Interviewer: The target is DNA polymerase III subunit epsilon from Youngiibacter.

Target sequence: METRIIKEYTVIDVETPNAKNDSICSIALLRVKEGKVVSKEYHLVDPEDYFDQFNVRLHGISKTMVKGSPSFSELWRRIGHHFNDGIIVAHNATFDLNVLAKSLRRSNLDVPDFRYVCTYRLSKAVNMGLRRHGLSYVCEYYGIGLEDHHNALCDAVACQEVFARINRSRPVTYADISVSSFSRG

Starting nanobody: QVQLQESGGGLVQPGGSLRLSCAASGSVSSIAARGWYRQTPGNQRELVATIDADDGKQYADSLKGRFTISRENAENTVYLQMNSLKPEDTAIYYCKYLGKDSTGLAYLYWGQGTQVTVSS

Folding the sequences together gives this model.
């Protein structure tokens, strides 16, 4: 069992314009080194697709707000290295990464073998008395502020704080990494 | 950098009205959206209303019909008109701007908040 502690990773969160879950309208990326956030990026993305009113009400991003933003393929040229070369952290990570995999296929881009750690799954493993492990509940459990839930940047910051709290009490190691290209999803 | 300043909060009787203003200073390539949020002690901030660059508006369902968001382009200001105020509207109200630059990077700006108190 690999016991090396994960010291470098990128926390992500995405928002989607509709229920097809094959495009994104925003993404946040927090680069973490040695427990410190060394950069924060928050991008609006033109999904080149329709926006469901339910999604707009949930995350607050409308079609008008993304006018003039890069397409997904344009953005990926700048951010894809985080996914090719690094470890990804997200809350309920299989959702975000499956959306990204579908977005990549829709754009005729190669889907990497994502290396990732899911804080939802970590919370289930370590917080056995907690009944619900959605981001807002885990944040409440740890006393972590969640000022604008369903905003990608806010949720990524909160996810990093959850990761840090779990890692402090139960170090997160390379044994905790999952690998998938989500080819079946 | 964009700096946000709220004004117009205060004490009001039930059934009364208030108009909140939020003025932005500094420079951003463009503002994609402006909004109002509110927060009571021990709770998450909740959306009140947003307005985008095409004057598309969204309201929290529970507040529909009592509150109106608007903006003034020339002054880079967003307003929240609050009518028929109820004690449950008591909260700190925050304005939020969503900016973006020519490379697609986006930025969230929050004001410091203004207290609205509706006393019964």

Designer: Every structure and binding outcome here comes from computation, not measurement.

Interviewer: The first design combines L105H and L108F in CDR3, numbering sequentially along each chain. The binder's Leu105 rests against target Glu41 and His43, and its Leu108 against target Tyr42 and Leu153. What happens?

Designer: Predicted affinity falls, so the starting nanobody remains the running best. His105 touches only target His43, while Phe108 keeps the leucine's partners and adds Asn151 and Cys154. Touching more residues need not mean fitting better, though either edit could be responsible.

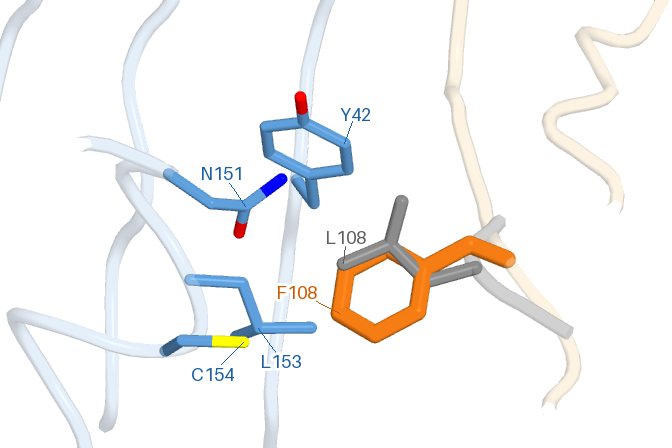
L108F beside target Tyr42, Asn151, Leu153 and Cys154, with the old side chain gray, the new one orange and target residues blue. The close-ups each come from a single predicted structure, whose polar contacts are dashed; the description keeps to bonds found in a majority of the models.

Interviewer: What about D52G? In CDR2, Asp52 lies against target Thr64 and Met65.

Designer: The edit is predicted to be deleterious. Gly52 has no lasting contact with the target. Removing the side chain probably gives up useful packing and may loosen the loop.

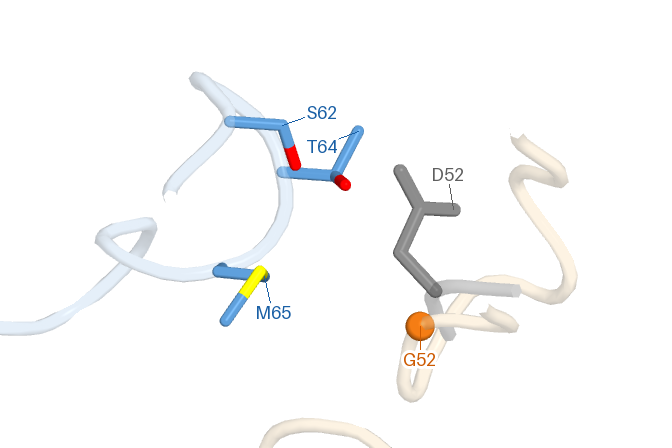
D52G with target Ser62, Thr64 and Met65.

Interviewer: Next come K96H and A106V, both in CDR3. Lys96 forms a salt bridge with target Asp148. Ala106 makes a backbone-to-backbone hydrogen bond with target Tyr42 and packs against Tyr42 and Leu44.

Designer: Predicted affinity falls sharply, and no reliable bound arrangement emerges. Histidine is shorter than lysine and mostly uncharged, while branched valine might crowd the paired backbones. This design cannot separate those possibilities.

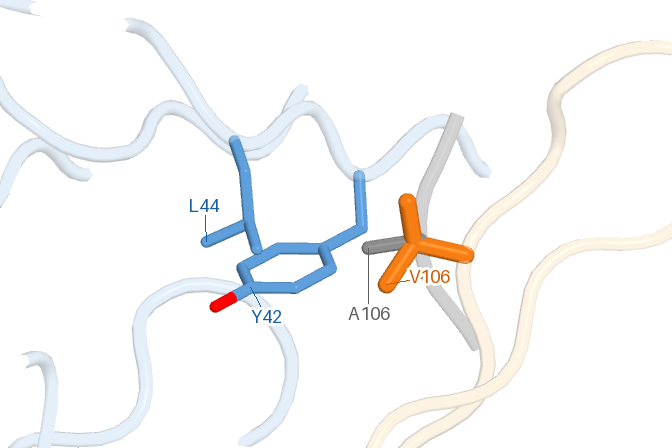
A106V with target Tyr42 and Leu44.

Interviewer: And Q58Y with K100R? Gln58 in CDR2 hydrogen-bonds to target Gln53. Lys100 in CDR3 bonds to target Ser69 and the backbone of Met65 and Lys67.

Designer: Together they are predicted to be deleterious. Arg100 keeps those bonds and adds packing on target Leu44. Tyr58 trades its hydrogen bond for contact with target Val56. That trade may be the cost, but neither edit appears alone.

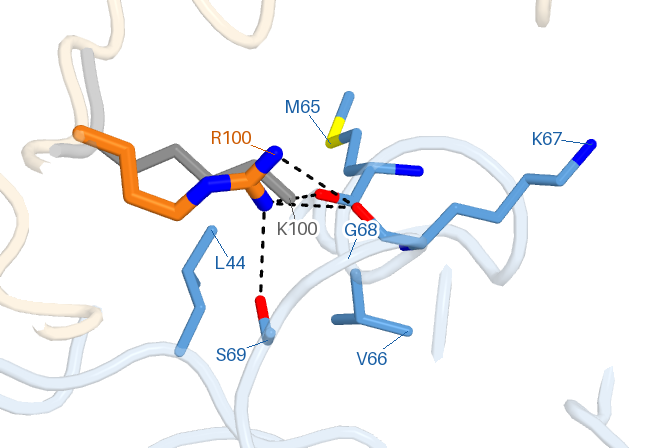
K100R with target Leu44, Met65, Val66, Lys67, Gly68 and Ser69.

Interviewer: How does L105R fare, replacing the leucine that lies on target Glu41 and His43?

Designer: Predicted affinity rises, and this becomes the running best. Arg105 still packs on target His43 and hydrogen-bonds to the backbone of Lys40, although binder Leu98 loses touch with target Leu44. A long side chain with a polar tip plausibly suits this charged stretch of strand.

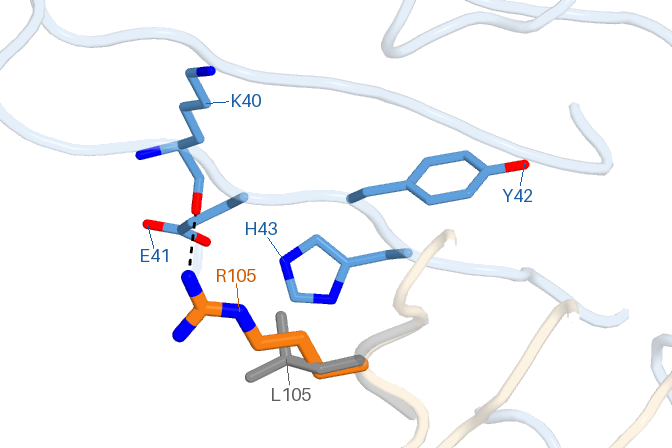
L105R with target Lys40, Glu41, Tyr42 and His43.

Interviewer: Next door is A106P. The alanine packs on target Tyr42 and pairs with its backbone.

Designer: This is predicted to be strongly deleterious, and the complex cannot be modelled with confidence. Proline has no backbone amide hydrogen to donate and restricts the chain's shape, so it probably disrupts the pairing with the target strand.

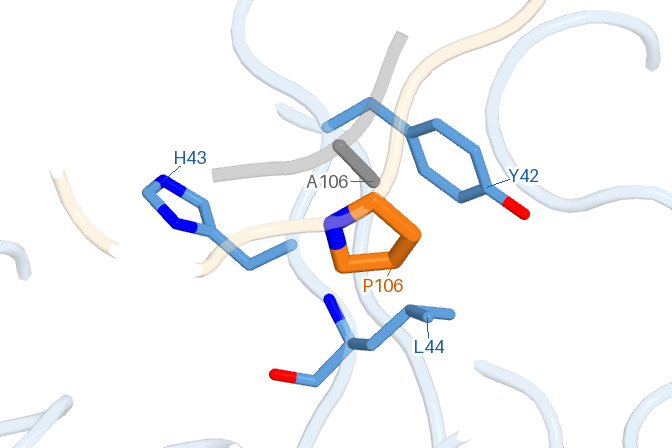
A106P, laid onto the earlier design's pose, with target Tyr42, His43 and Leu44.

Interviewer: In CDR2, what do T50L and D54E do? Thr50 has no consistent target contact. Asp54 packs on target Thr64 and forms a salt bridge with Lys67.

Designer: The pair is predicted to be beneficial, and both join L105R in the running best. Leu50 reaches target Gly60, Glu54 keeps the aspartate's contacts, and binder Gln58 gains a hydrogen bond to the Gly60 backbone. Leucine may fill a gap, or the longer acid may reach its partner more comfortably. The credit cannot be divided.

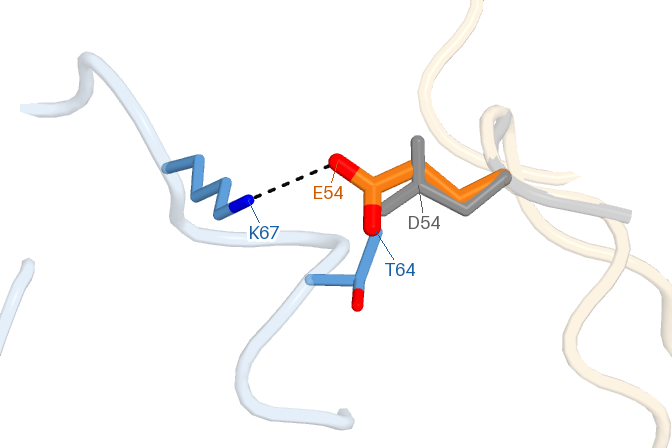
D54E with target Thr64 and Lys67.

Interviewer: What about G104Q? This CDR3 glycine makes a backbone-to-backbone hydrogen bond with target Leu44.

Designer: There is a large fall in predicted affinity. Gln104 touches target Pro70 and hydrogen-bonds to Arg78 and, through its backbone, His43, but the Leu44 bond is gone. Binder Leu98 and Lys100 now pack on that leucine, while Gln58 loses its bond to target Gly60. Glycine probably allows a loop shape that the added contacts cannot make up for.

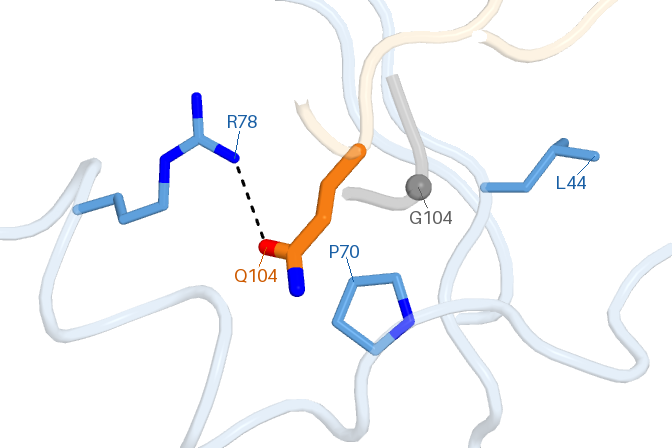
G104Q with target Leu44, Pro70 and Arg78.

Interviewer: K96N changes the lysine that pairs with target Asp148. What follows?

Designer: Predicted affinity falls steeply. Asn96 makes no stable target contact, and binder Gln58 loses its bond to target Gly60. Binder Arg105 gains a salt bridge with target Glu41, but that does not compensate. Asparagine likely lacks both the reach and the charge needed here.

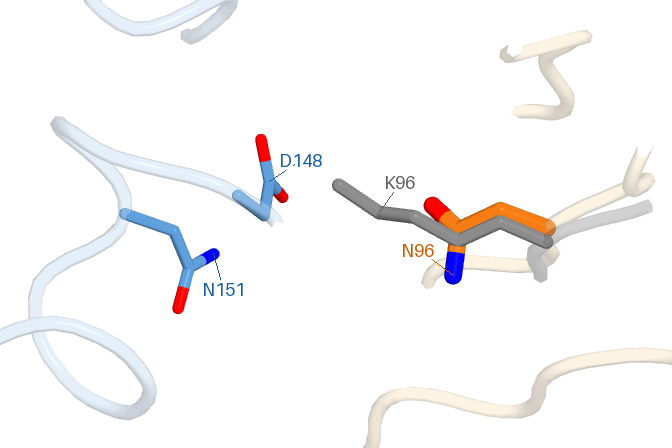
K96N with target Asp148 and Asn151.

Interviewer: And L50I, where the leucine sits against target Gly60?

Designer: It is predicted to be neutral, so Leu50 stays. Ile50 only grazes target Gly60 and Met65, and binder Tyr37 loses a hydrogen bond to target Asp148. The exact shape of this hydrophobic side chain seems to matter little.

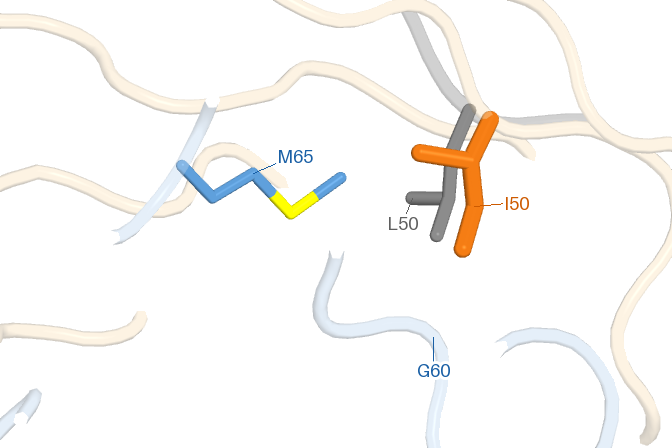
L50I with target Gly60 and Met65.

Interviewer: What does L108H do to the leucine's packing on target Tyr42 and Leu153?

Designer: Predicted affinity falls a long way, leaving no dependable pose to inspect. My inference is that a rigid, polar ring is a poor substitute for leucine against these largely nonpolar side chains.

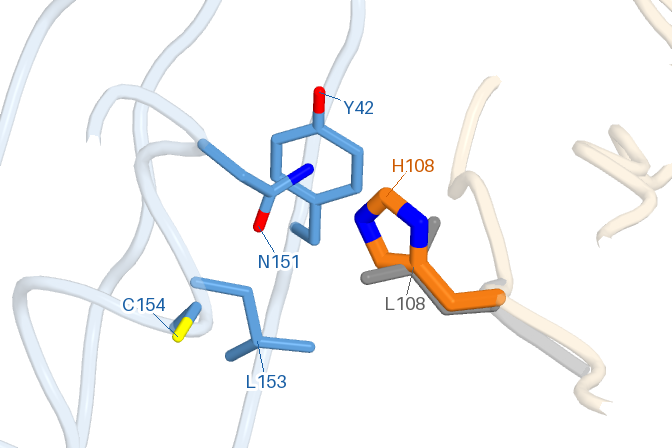
L108H with target Tyr42, Asn151, Leu153 and Cys154.

Interviewer: K96I puts a hydrophobic residue in place of the salt bridge to target Asp148. How does that go?

Designer: It is predicted to be highly deleterious, and the binder's placement becomes uncertain. Isoleucine offers the aspartate neither charge nor a hydrogen bond. With the asparagine and histidine designs, this suggests a need for a long, positively charged side chain.

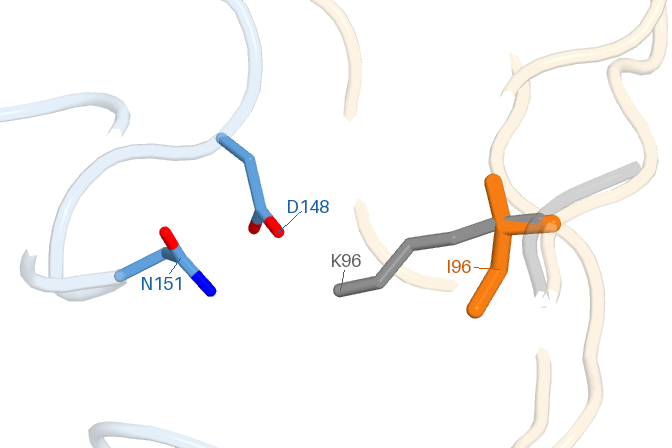
K96I, laid onto the earlier design's pose, with target Asp148 and Asn151.

Interviewer: In CDR1, A33G removes a methyl group from a residue that packs on target Met65. What is the result?

Designer: Predicted affinity rises, and A33G enters the running best. Gly33 only brushes Met65, and the other changes are in the framework. Binder Gln44 moves from target Leu146 to His149, binder Arg45 gains a salt bridge with target Glu147, and binder Leu47 meets target Arg57. Binder Tyr37 loses its contacts with target Asp148. The nanobody may settle at a slightly different angle, but the local contact does not explain the gain.

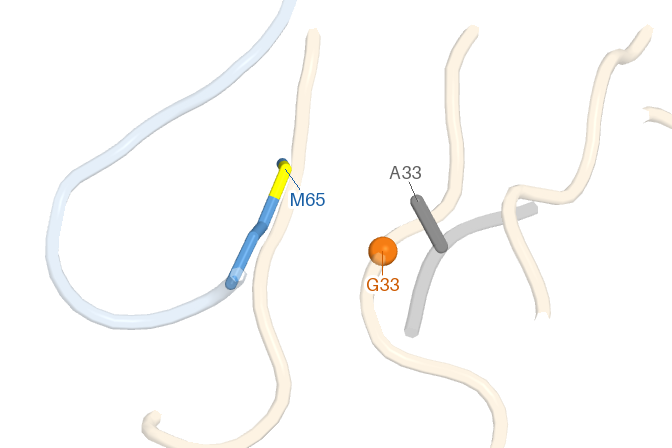
A33G with target Met65.

Interviewer: What about L98G with T103P in CDR3? Leu98 now rests on target Tyr42 and Leu44, and the backbone of Thr103 hydrogen-bonds to target Arg78.

Designer: The combination is predicted to be severely deleterious, with no trustworthy bound structure. Glycine removes a hydrophobic side chain and proline could distort the loop. Either might be enough.

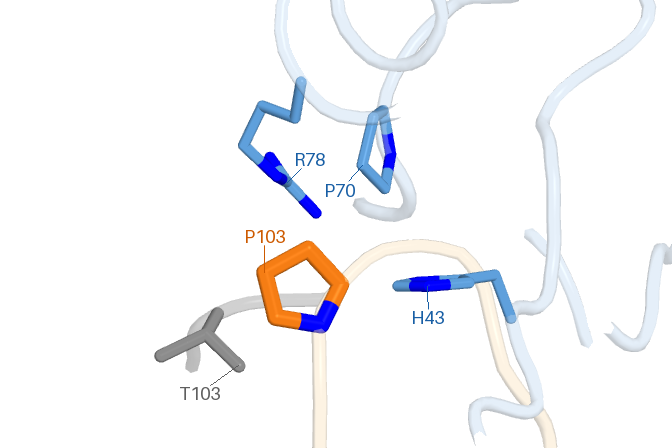
T103P, laid onto the earlier design's pose, with target His43, Pro70 and Arg78.

Interviewer: D52L makes the residue against target Thr64 and Met65 nonpolar. What happens?

Designer: Predicted affinity falls substantially. Leu52 keeps target Met65 but exchanges Thr64 for Val56. The framework also loses its packing on target His149 and Arg57 and its salt bridge with Glu147. Leucine may push the binder out of position, despite finding hydrophobic partners.

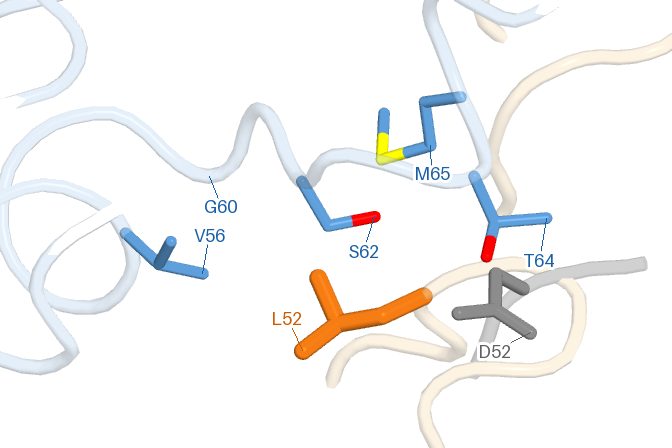
D52L with target Val56, Gly60, Ser62, Thr64 and Met65.

Interviewer: R105L restores the original leucine. In the running best, Arg105 just packs on target Glu41.

Designer: Predicted affinity is essentially unchanged, so Arg105 stays. Leu105 lies on target Glu41 and His43, as it did at the start. Arginine's earlier advantage seems to depend on the rest of the binder, and its bond to the target Lys40 backbone is already absent in the running best.

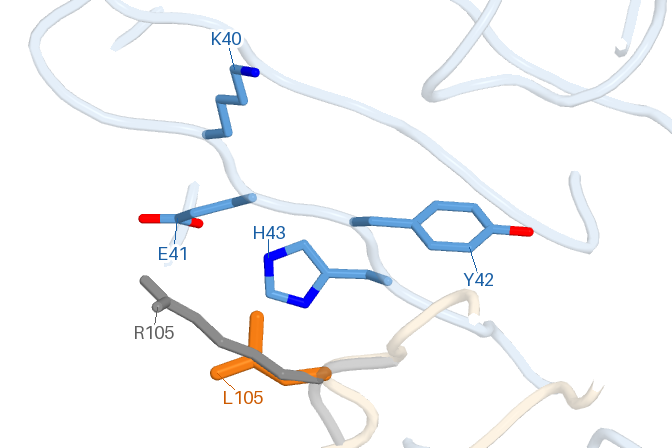
R105L with target Lys40, Glu41, Tyr42 and His43.

Interviewer: And D52I, again replacing the aspartate on target Thr64 and Met65?

Designer: The edit is predicted to be strongly deleterious and yields no convincing pose. Glycine, leucine and isoleucine all fare worse than aspartate, so its compact, polar side chain probably fits this spot or helps shape CDR2.

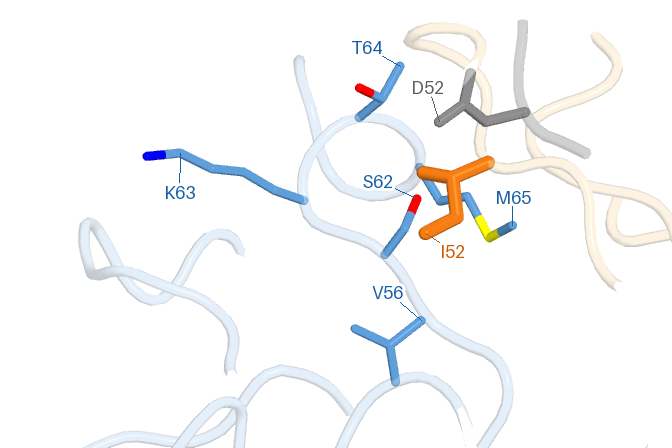
D52I, laid onto the earlier design's pose, with target Val56, Ser62, Lys63, Thr64 and Met65.

Interviewer: What about L108K, which puts a charge where leucine contacts target Tyr42 and Leu153?

Designer: Predicted affinity falls. Lys108 forms a salt bridge with target Asp148, hydrogen-bonds to Asn151 and packs on Asn151 and Leu153, but it leaves Tyr42. The polar gains apparently do not repay the lost hydrophobic fit.

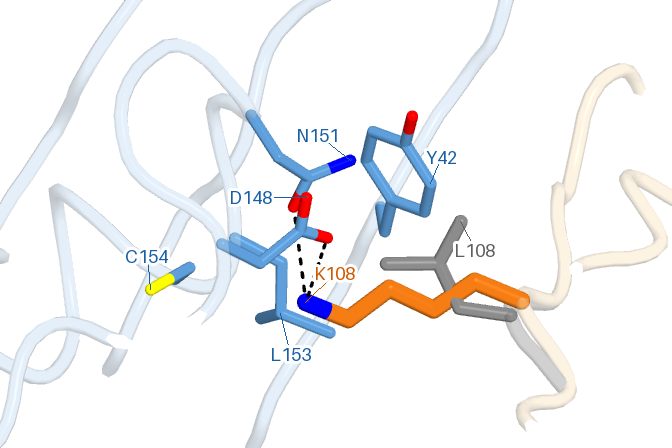
L108K with target Tyr42, Asp148, Asn151, Leu153 and Cys154.

Interviewer: Which design is best overall?

Designer: The one carrying A33G, T50L, D54E and L105R. Its predicted affinity is far above the starting nanobody's, and its interface is modelled with confidence.

Final sequence: QVQLQESGGGLVQPGGSLRLSCAASGSVSSIAGRGWYRQTPGNQRELVALIDAEDGKQYADSLKGRFTISRENAENTVYLQMNSLKPEDTAIYYCKYLGKDSTGRAYLYWGQGTQVTVSS

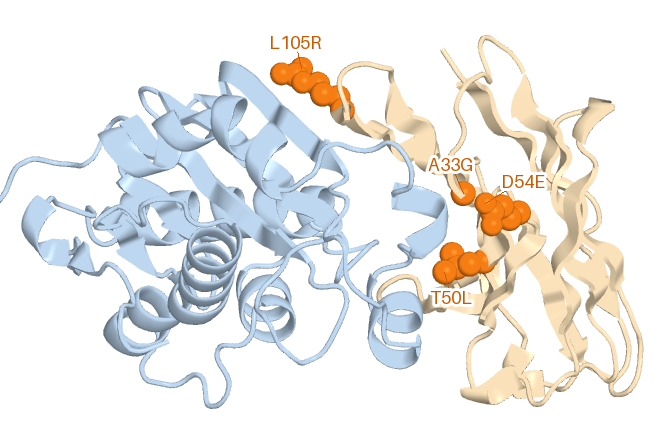
The whole final complex, with the target pale blue, the binder pale orange and side chains that differ from the start as orange spheres.

Interviewer: So what does this target want from a binder?

Designer: In CDR3, the predictions favor the long, positive Lys96 facing target Asp148, and the aliphatic Leu108 against target Tyr42 and Leu153. They also favor a loop that can lie along the target's Tyr42 to Leu44 strand, with glycine at binder position 104 and alanine at 106. Binder Leu98 packs on that strand and Lys100 bonds to the neighboring loop, though both are changed only alongside other edits. Position 105 accepts arginine or leucine.

Around target Met65, the predictions favor Asp52 and the tiny Gly33 on the binder. The best design also has a hydrophobic residue at 50, where leucine and isoleucine do about equally well, and an acid at 54 facing target Lys67. Its framework adds salt bridges from Arg45 to target Glu147 and from Asp61 to target Arg57, which no edit tests directly.

The predictions argue against losing the charge at binder position 96, glycine or branched hydrophobic residues at 52, glutamine at 104, proline at 106, and histidine or lysine at 108. They seldom reward a new contact that comes at the expense of an existing fit.